The target is a TonB family protein from Undibacterium, possibly a single domain of it. The binding site is a β-strand whose edge pairs with the first strand of a 64-residue minibinder, together with the neighbouring loops.

Target sequence: MRIARVTSSLIIITQFFFAPIAAADDESGEPTPVVKFEFPMDMKAICKLPEYPAAAVRRGIEGDTKLKLHIDEHGKIAAFDLLQSAGWKILDMSIMNHLSGCQLLPPGHYAPQSKIFVLHWQYDHGYSSRAELDLASCKKSASLRIAENKDIANDIVVGVMVSSGGKVVDAIIQWGSGDEVLDKESLRIARSCEFFPAEYQGKRVAKAESLRFIGQND

Starting binder sequence: KKKYKRIHIIIEDENGNSIEIYIDVYEDHIEVLLKLPGGKYVYIKSDDEEKVFEVVNEILKLVK

Backbone model:
């Protein structure tokens, strides 16, 4: 059992406003109801802030989970559609389990509605280097090439786990092309690649990286 | 330059109005940035995670 210790706290709250001007005016003189975004959450009592899974942190796993939240007549989250996977089950399941049954809107009576929920899982090791791709090490493909920094498009994004020895020890589709053959080809290429391993404080470390793929004729 | 974990949440309604929540968890404190409609934002930094959550919740209640 962990006992949370409360220390003397300084909360620094900085508000930066553009000077909002309510320029809209109606001719009737009656105040027009302001349509507000209804997103009052009691994140402490009902929807706690989500936590980064410890297993994902240990492996440097990142990604983007996109959900469509189905909100019931009482303002609770009743169901999900997984619109985009982070590519890692631990990330997607973590947020869906966290939000399940969460009171998203104030208690009340609502028409059925939905909201788009996007969660970006980001881990910044601070001072670790990136694992650097040795592009020449990757197998060639007639259909795909690895996008370089100058390329502004990508058809496929592959997440790779790069070992401390610079080997790809796992690869997943983070963003697919919609073509299973191309997606499988991207995984084959990614698994063949070697990297100069990431370093933290002079030691080689495993690190997750992303490879972007585009068509050979793009 | 400290290590952190970030969770970035975007919630959109059908009209494209959105709020964003950045939650940066450090070993010794938490930082939260709320981006609200109208280009407003609120930044909170504290070593008291429970208090930060209380403040965030109170601010979100005002976004109506």
């Amino acid at each position: 059992m962990r006992i949370a210790r409360v220390t003397s706290s300084l909360i620094i709250i900085t508000q930066f406003f553009f000077a909002p001007i309510a320029a809209a005016d109606d001719e009737s003189g009656e105040p027009t109801p302001v349509v507000k975004f209804e997103f009052p959450m009691d994140m402490k009592a009902i929807c706690k802030l989500p936590e980064y899974p410890a297993a994902a942190v240990r492996r440097g796993i990142e990604g983007d989970t996109k959900l469509k939240l189905h909100i019931d007549e009482h303002g609770k989250i009743a169901a999900f559609d997984l619109l985009q996977s982070a590519g890692w089950k631990i990330l997607d399941m973590s947020i869906m389990n966290h939000l399940s049954g969460c009171q998203l809107l104030p208690p009340g009576h609502y028409a059925p509605q939905s909201k788009i929920f996007v969660l970006h899982w980001q881990y910044d090791h601070g001072y670790s280097s990136r694992a650097e791709l040795d592009l020449a090490s990757c197998k060639k493909s007639a259909s795909l090439r690895i996008a370089e920094n100058k390329d502004i498009a990508n058809d496929i994004v592959v997440g790779v786990m790069v070992s401390s020895g610079g080997k790809v020890v796992d690869a997943i589709i983070q963003w697919g092309s919609g073509d299973e053959v191309l997606d499988k080809e991207s995984l084959r290429i990614a698994r063949s690649c070697e990297f100069f391993p990431a370093e933290y404080q002079g030691k080689r470390v495993a690190k997750a990286e992303s490879l972007r793929f585009i068509g050979q004729n793009d | 330059k400290k290590k952190y974990k970030r969770i970035h949440i975007i919630i959109e309604d059908e009209n494209g109005n959105s709020i964003e929540i950045y939650i940066d968890v450090y070993e010794d404190h938490i930082e939260v940035l709320l981006k609200l409609p109208g280009g407003k934002y609120v930044y909170i930094k504290s070593d008291d995670e429970e208090k930060v959550f209380e403040v965030v919740n109170e601010i979100l209640k005002l976004v109506k």

All structures and effects on binding described here come from computation, and none has been measured. Each variant is made from, and compared with, the best design so far, called the reference. Mutated residues always belong to the binder.

Variant 1 combines Lys45 to Leu in the fourth strand with Val56 to Lys in the helix, and it ranks worse. In the starting design, Lys45 makes a backbone hydrogen bond with target Ile12, and Val56 grazes target Met43. The variant cannot be placed reliably on the target, so its contacts offer no explanation, and neither mutation is kept.

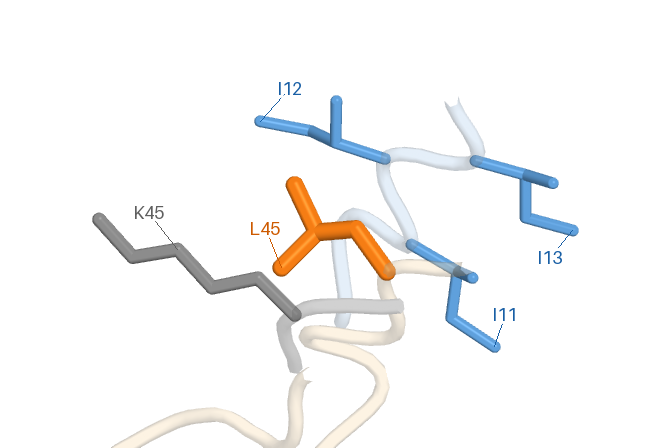
Lys45 (gray) to Leu (orange) near target Ile11, Ile12 and Ile13 (blue), with the variant laid onto the earlier pose. In every panel, a dashed line is a polar contact in that particular model; the discussion ignores those that don't recur across predictions.

Variant 2, Phe53 to Ser in the helix, is predicted to strengthen binding and becomes the reference. Phe53 rests against target Leu49; serine keeps that contact and adds a hydrogen bond to the Leu49 backbone. The binder shifts, its Glu50 forming a salt bridge with target Lys48 and its Asn57 bonding to the backbone of target Cys47, while some contact with target Phe37 and Phe39 is lost. The smaller side chain may let the helix settle against this loop.

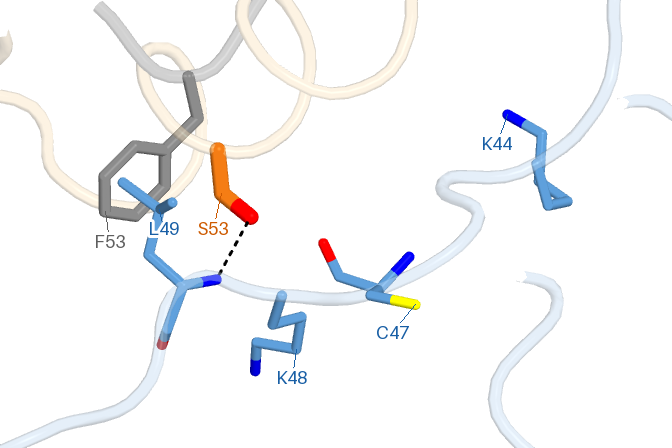
Phe53 to Ser, with target Cys47, Lys48 and Leu49.

In variant 3, Ile11 to Glu in the first strand, predicted binding is much weaker. The isoleucine lies against target Lys115 and Phe117, whereas the glutamate variant has no dependable pose. Burying a carboxylate beside an aromatic ring probably costs more than the nearby lysine can repay, and Ile11 stays.

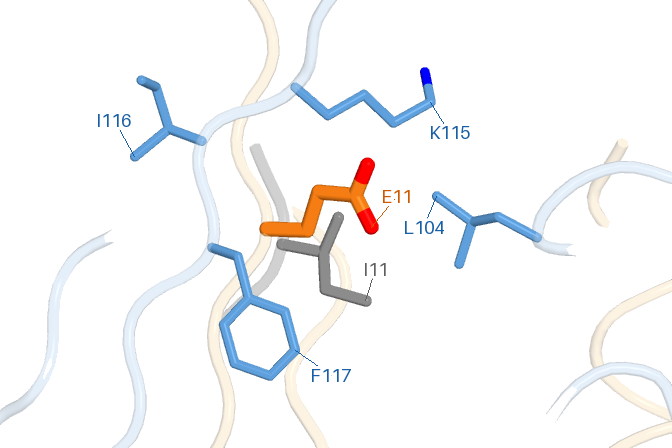
Ile11 to Glu, laid onto the earlier pose beside target Leu104, Lys115 and Phe117.

Variant 4 changes the adjacent Glu12 to Ile, for a predicted gain that is carried forward. Both residues make a backbone hydrogen bond with target Ile116, but isoleucine also packs against that residue, and in the adjusted pose binder Glu14 meets target Gln113. A β-branched, nonpolar side chain plausibly suits both the strand and its partner across the sheet.

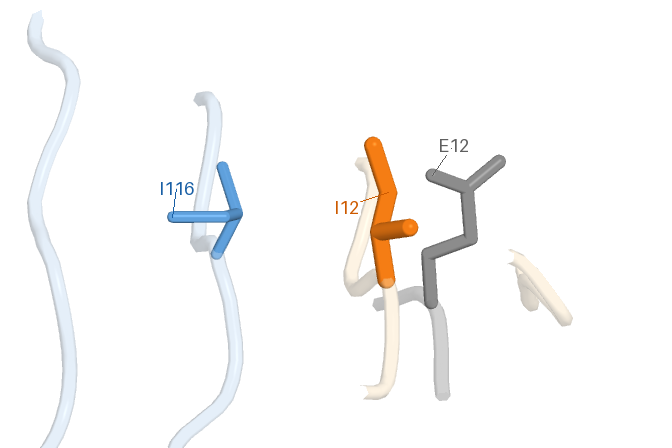
Glu12 to Ile, with target Ile116.

With Lys61 to Ile in the helix, variant 5 ranks worse and is set aside. Lysine touches target Met43 and Pro106, while isoleucine retains only Pro106. The shorter side chain may fit less well in this arrangement, even though binder Tyr4 gains contact with target Asp124.

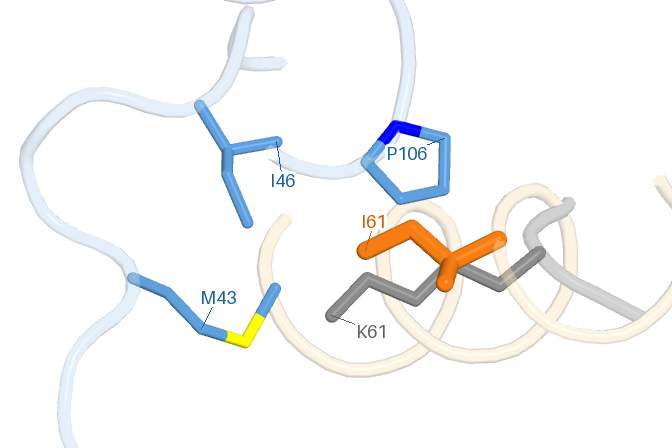
Lys61 to Ile, with target Met43, Ile46 and Pro106.

Variant 6, Lys3 to Arg in the N-terminal loop, leaves predicted binding about the same and is not adopted. Either residue only brushes target Asp124, so exchanging one positive charge for another seems to matter little.

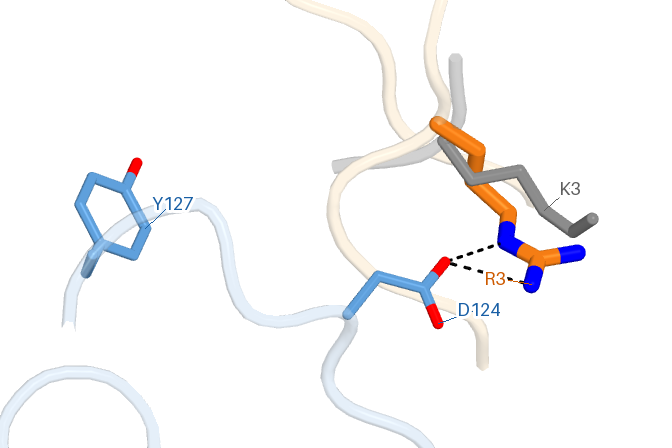
Lys3 to Arg, with target Asp124 and Tyr127.

Variant 7 pairs Tyr4 to Ile with Lys5 to Phe at the start of the first strand, and the modelled interface improves. Tyr4 contacts target Val57 in the reference; Ile4 instead makes a backbone hydrogen bond with target Asp124 and leans on Tyr127. Lys5 touches target Tyr52, and Phe5 covers both Tyr52 and Val57. Longer strand pairing and better nonpolar packing could each contribute, and the two mutations are kept together.

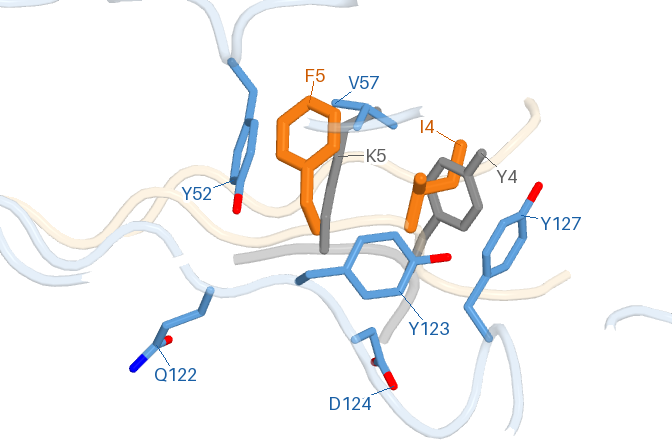
Tyr4 to Ile and Lys5 to Phe, with target Tyr52, Val57, Asp124 and Tyr127.

Variant 8 repeats Lys61 to Ile on this new reference, and predicted binding is stronger. Here the lysine has only marginal contact with target Met41, whereas isoleucine sits against target Ile46 and Pro106. The accompanying shift also separates binder Glu49 from the like-charged target Glu51. The contrast with variant 5 suggests that the value of this mutation depends on how the rest of the binder positions the helix. Ile61 is retained.

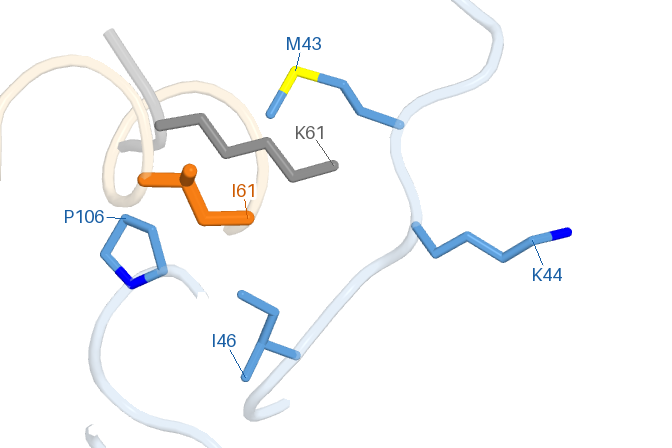
Lys61 to Ile near target Ile46 and Pro106, with the old binder laid onto the new pose.

Variant 9, Asn57 to Ile in the helix plus Lys64 to Gln at the C-terminus, ranks better and becomes the reference. Position 57 trades a hydrogen bond to the backbone of target Cys47 for packing against Ile46 and Lys48. Gln64 keeps the lysine's contact with target Pro106 and adds Leu105. The added packing appears to outweigh the loss of backbone bonds between the binder's fourth strand and target Ile11 and Ile13, although the share of each mutation is unknown.

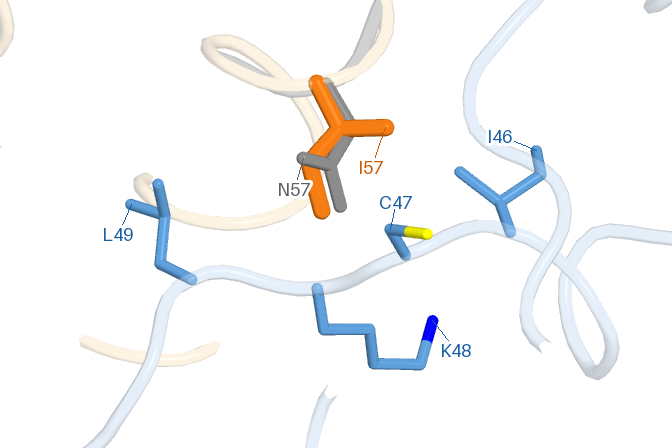
Asn57 to Ile near target Ile46, Cys47 and Lys48, with the old binder laid onto the new pose.

In variant 10, Ile11 to Trp and Glu14 to Gln together bring a large predicted loss. Tryptophan keeps target Lys115 but contacts Leu104 in place of Phe117. In the following loop, Glu14 touches target Gln113 and hydrogen-bonds to the backbone and side chain of Ser114, whereas Gln14 merely skims Lys115. An oversized ring, the missing hydrogen bonds or both may be responsible, and the pair is discarded.

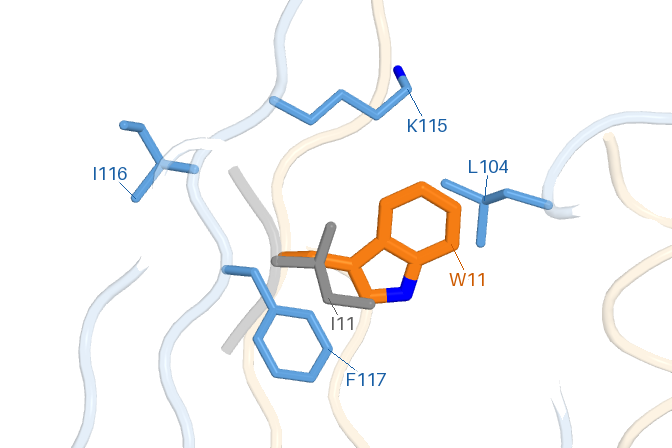
Ile11 to Trp, with target Leu104, Lys115 and Phe117.

Variant 11, Ser46 to Val in the fourth strand, ranks far worse and is dropped. Neither residue has a persistent contact with the target. The pose nevertheless moves, taking binder Ile57 off target Lys48 and binder Ile61 off target Met41 and Ile46. The effect is presumably indirect, and the contacts do not reveal its origin.

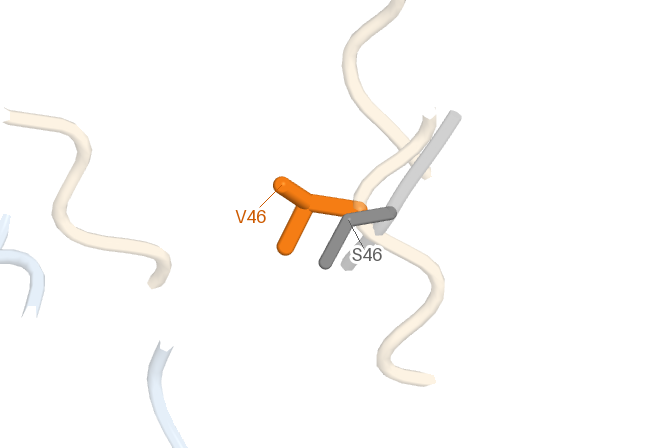
Ser46 to Val, with the old binder laid onto the new pose and no target residue close enough to draw.

Variant 12 carries Phe5 to Asp and Arg6 to Gly, and the modelled interface deteriorates sharply. Asp5 still meets target Tyr52 and Val57 and gains a salt bridge with target Arg2. Gly6 preserves the backbone bond to target Gln122 but loses the arginine's packing there, and binder Lys2 and Glu27 leave target Tyr127. A charge on a nonpolar patch and a flexible glycine within a strand are both plausible causes. Neither mutation is kept.

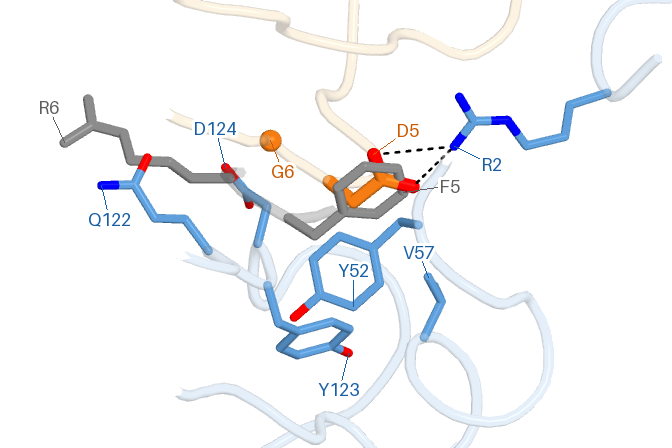
Phe5 to Asp and Arg6 to Gly, with target Arg2, Tyr52, Val57 and Gln122.

Variant 13, Gln64 to Leu, ranks level with the reference, which stays in place. Leucine contacts target Leu104 instead of Leu105 and Pro106, apparently an even exchange at the end of the chain.

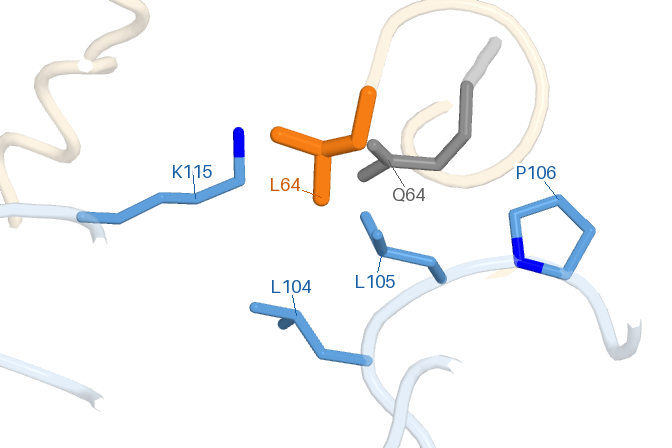
Gln64 to Leu, with target Leu104, Leu105 and Pro106.

Variant 14, Ile44 to Arg in the fourth strand, is predicted to weaken binding and is rejected. Isoleucine lies against target Ile11, while arginine finds no lasting partner. Binder Ile57 and Ile61 also lose target Lys48 and Met41, respectively, so replacing this nonpolar residue may unsettle the helix as well.

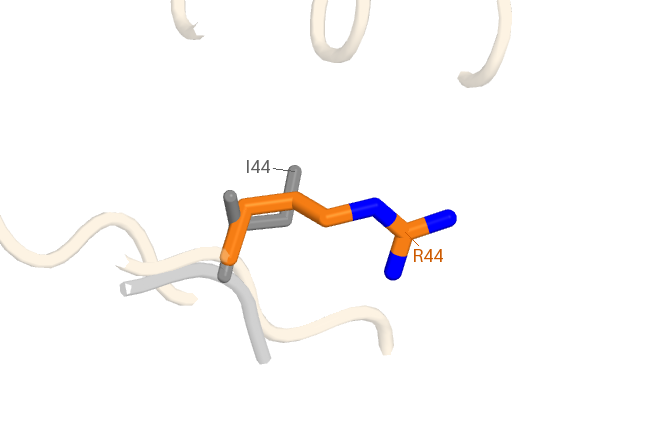
Ile44 to Arg, with the old binder laid onto the new pose and no target residue near enough to show.

For variant 15, Lys2 to Arg in the N-terminal loop, predicted binding is weaker. Arginine keeps the contact with target Tyr127 and adds a hydrogen bond to the backbone of Gly126, and the fourth strand regains backbone bonds to the target. Only the contact of binder Ile61 with target Met41 is lost, so the contacts do not readily explain the result. Lys2 stays.

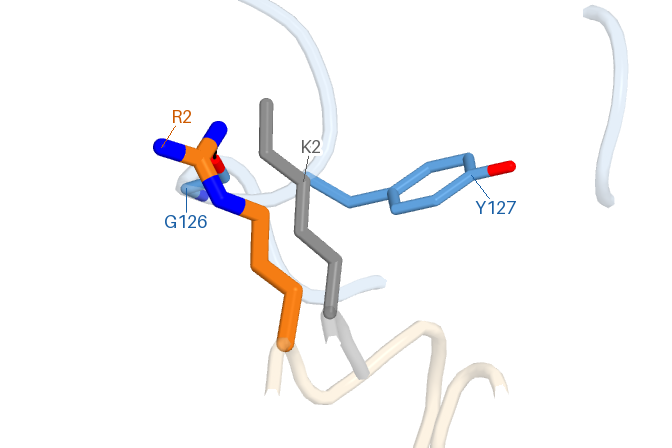
Lys2 to Arg, with target Gly126 and Tyr127.

Variant 16, Glu58 to Thr in the helix, makes no appreciable difference to predicted binding and is not carried forward. Glutamate touches target Phe37 and Phe39, and threonine only Phe39, which suggests that the Phe37 contact adds little.

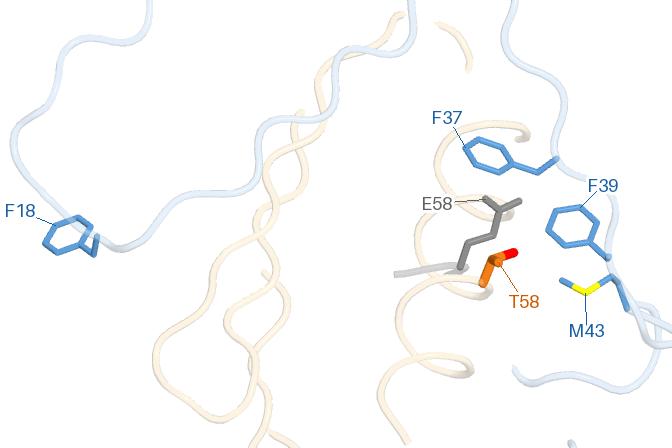
Glu58 to Thr, with target Phe37 and Phe39.

Variant 17 changes Ile7 to Val in the first strand and gives a predicted loss. Isoleucine nestles among target Pro50, Glu51, Tyr52, Leu119 and Trp121; valine, one carbon smaller, reaches only Tyr52 and Leu119. Binder Glu27 and Ile61 also lose target Tyr127 and Pro106, respectively. Valine probably underfills the pocket, and Ile7 is retained.

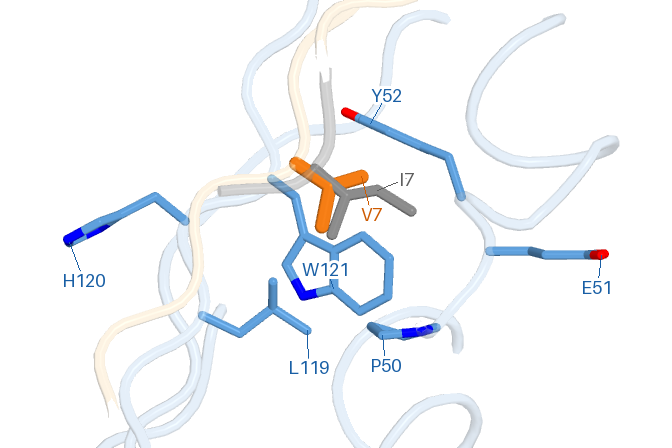
Ile7 to Val, with target Pro50, Glu51, Tyr52, Leu119 and Trp121.

The best design overall is variant 9, which ranks far better than the start and has a confidently predicted interface. It carries Tyr4 to Ile, Lys5 to Phe, Glu12 to Ile, Phe53 to Ser, Asn57 to Ile, Lys61 to Ile and Lys64 to Gln.

Final binder sequence: KKKIFRIHIIIIDENGNSIEIYIDVYEDHIEVLLKLPGGKYVYIKSDDEEKVSEVVIEILILVQ

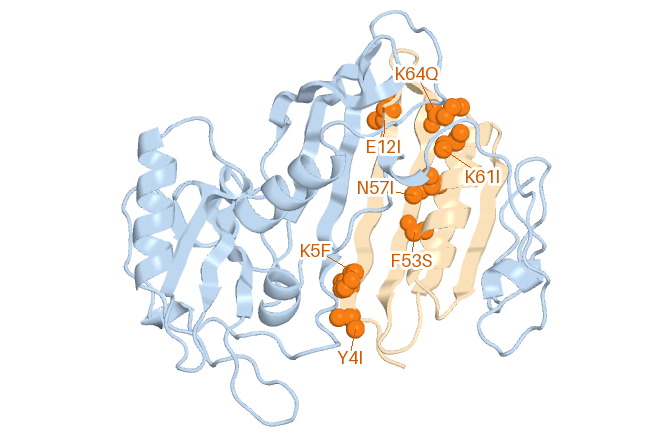
The final complex, with the target in pale blue, the binder in pale orange and side chains that differ from the start as orange spheres.

The predictions favor a binder whose first strand extends the target's sheet, with positions 4, 6, 8, 10 and 12 bonding to the backbones of target Asp124, Gln122, His120, Val118 and Ile116. Well-fitted nonpolar side chains support this pairing: Ile4 against target Tyr127, Phe5 against Tyr52 and Val57, Ile7 in the pocket between Pro50 and Trp121, Ile11 against Phe117 and Ile12 against Ile116. Just beyond the strand, binder Glu14 supplies hydrogen bonds to target Ser114. On the helix, the models prefer serine to phenylalanine at 53 and, with Ile4 and Phe5 present, favor designs with isoleucines at 57 and 61 around target Ile46. Positions 3, 58 and 64 tolerate the substitutions tried.

The predictions disfavor a negative charge at binder position 11, a smaller side chain at 7, arginine at 2 or 44, and valine at 46. They also disfavor Trp11 with Gln14, Asp5 with Gly6, and Leu45 with Lys56, each tested only as a pair. In these models, an added hydrogen bond or salt bridge is no assurance of a gain when the packing of the strand or helix is disturbed.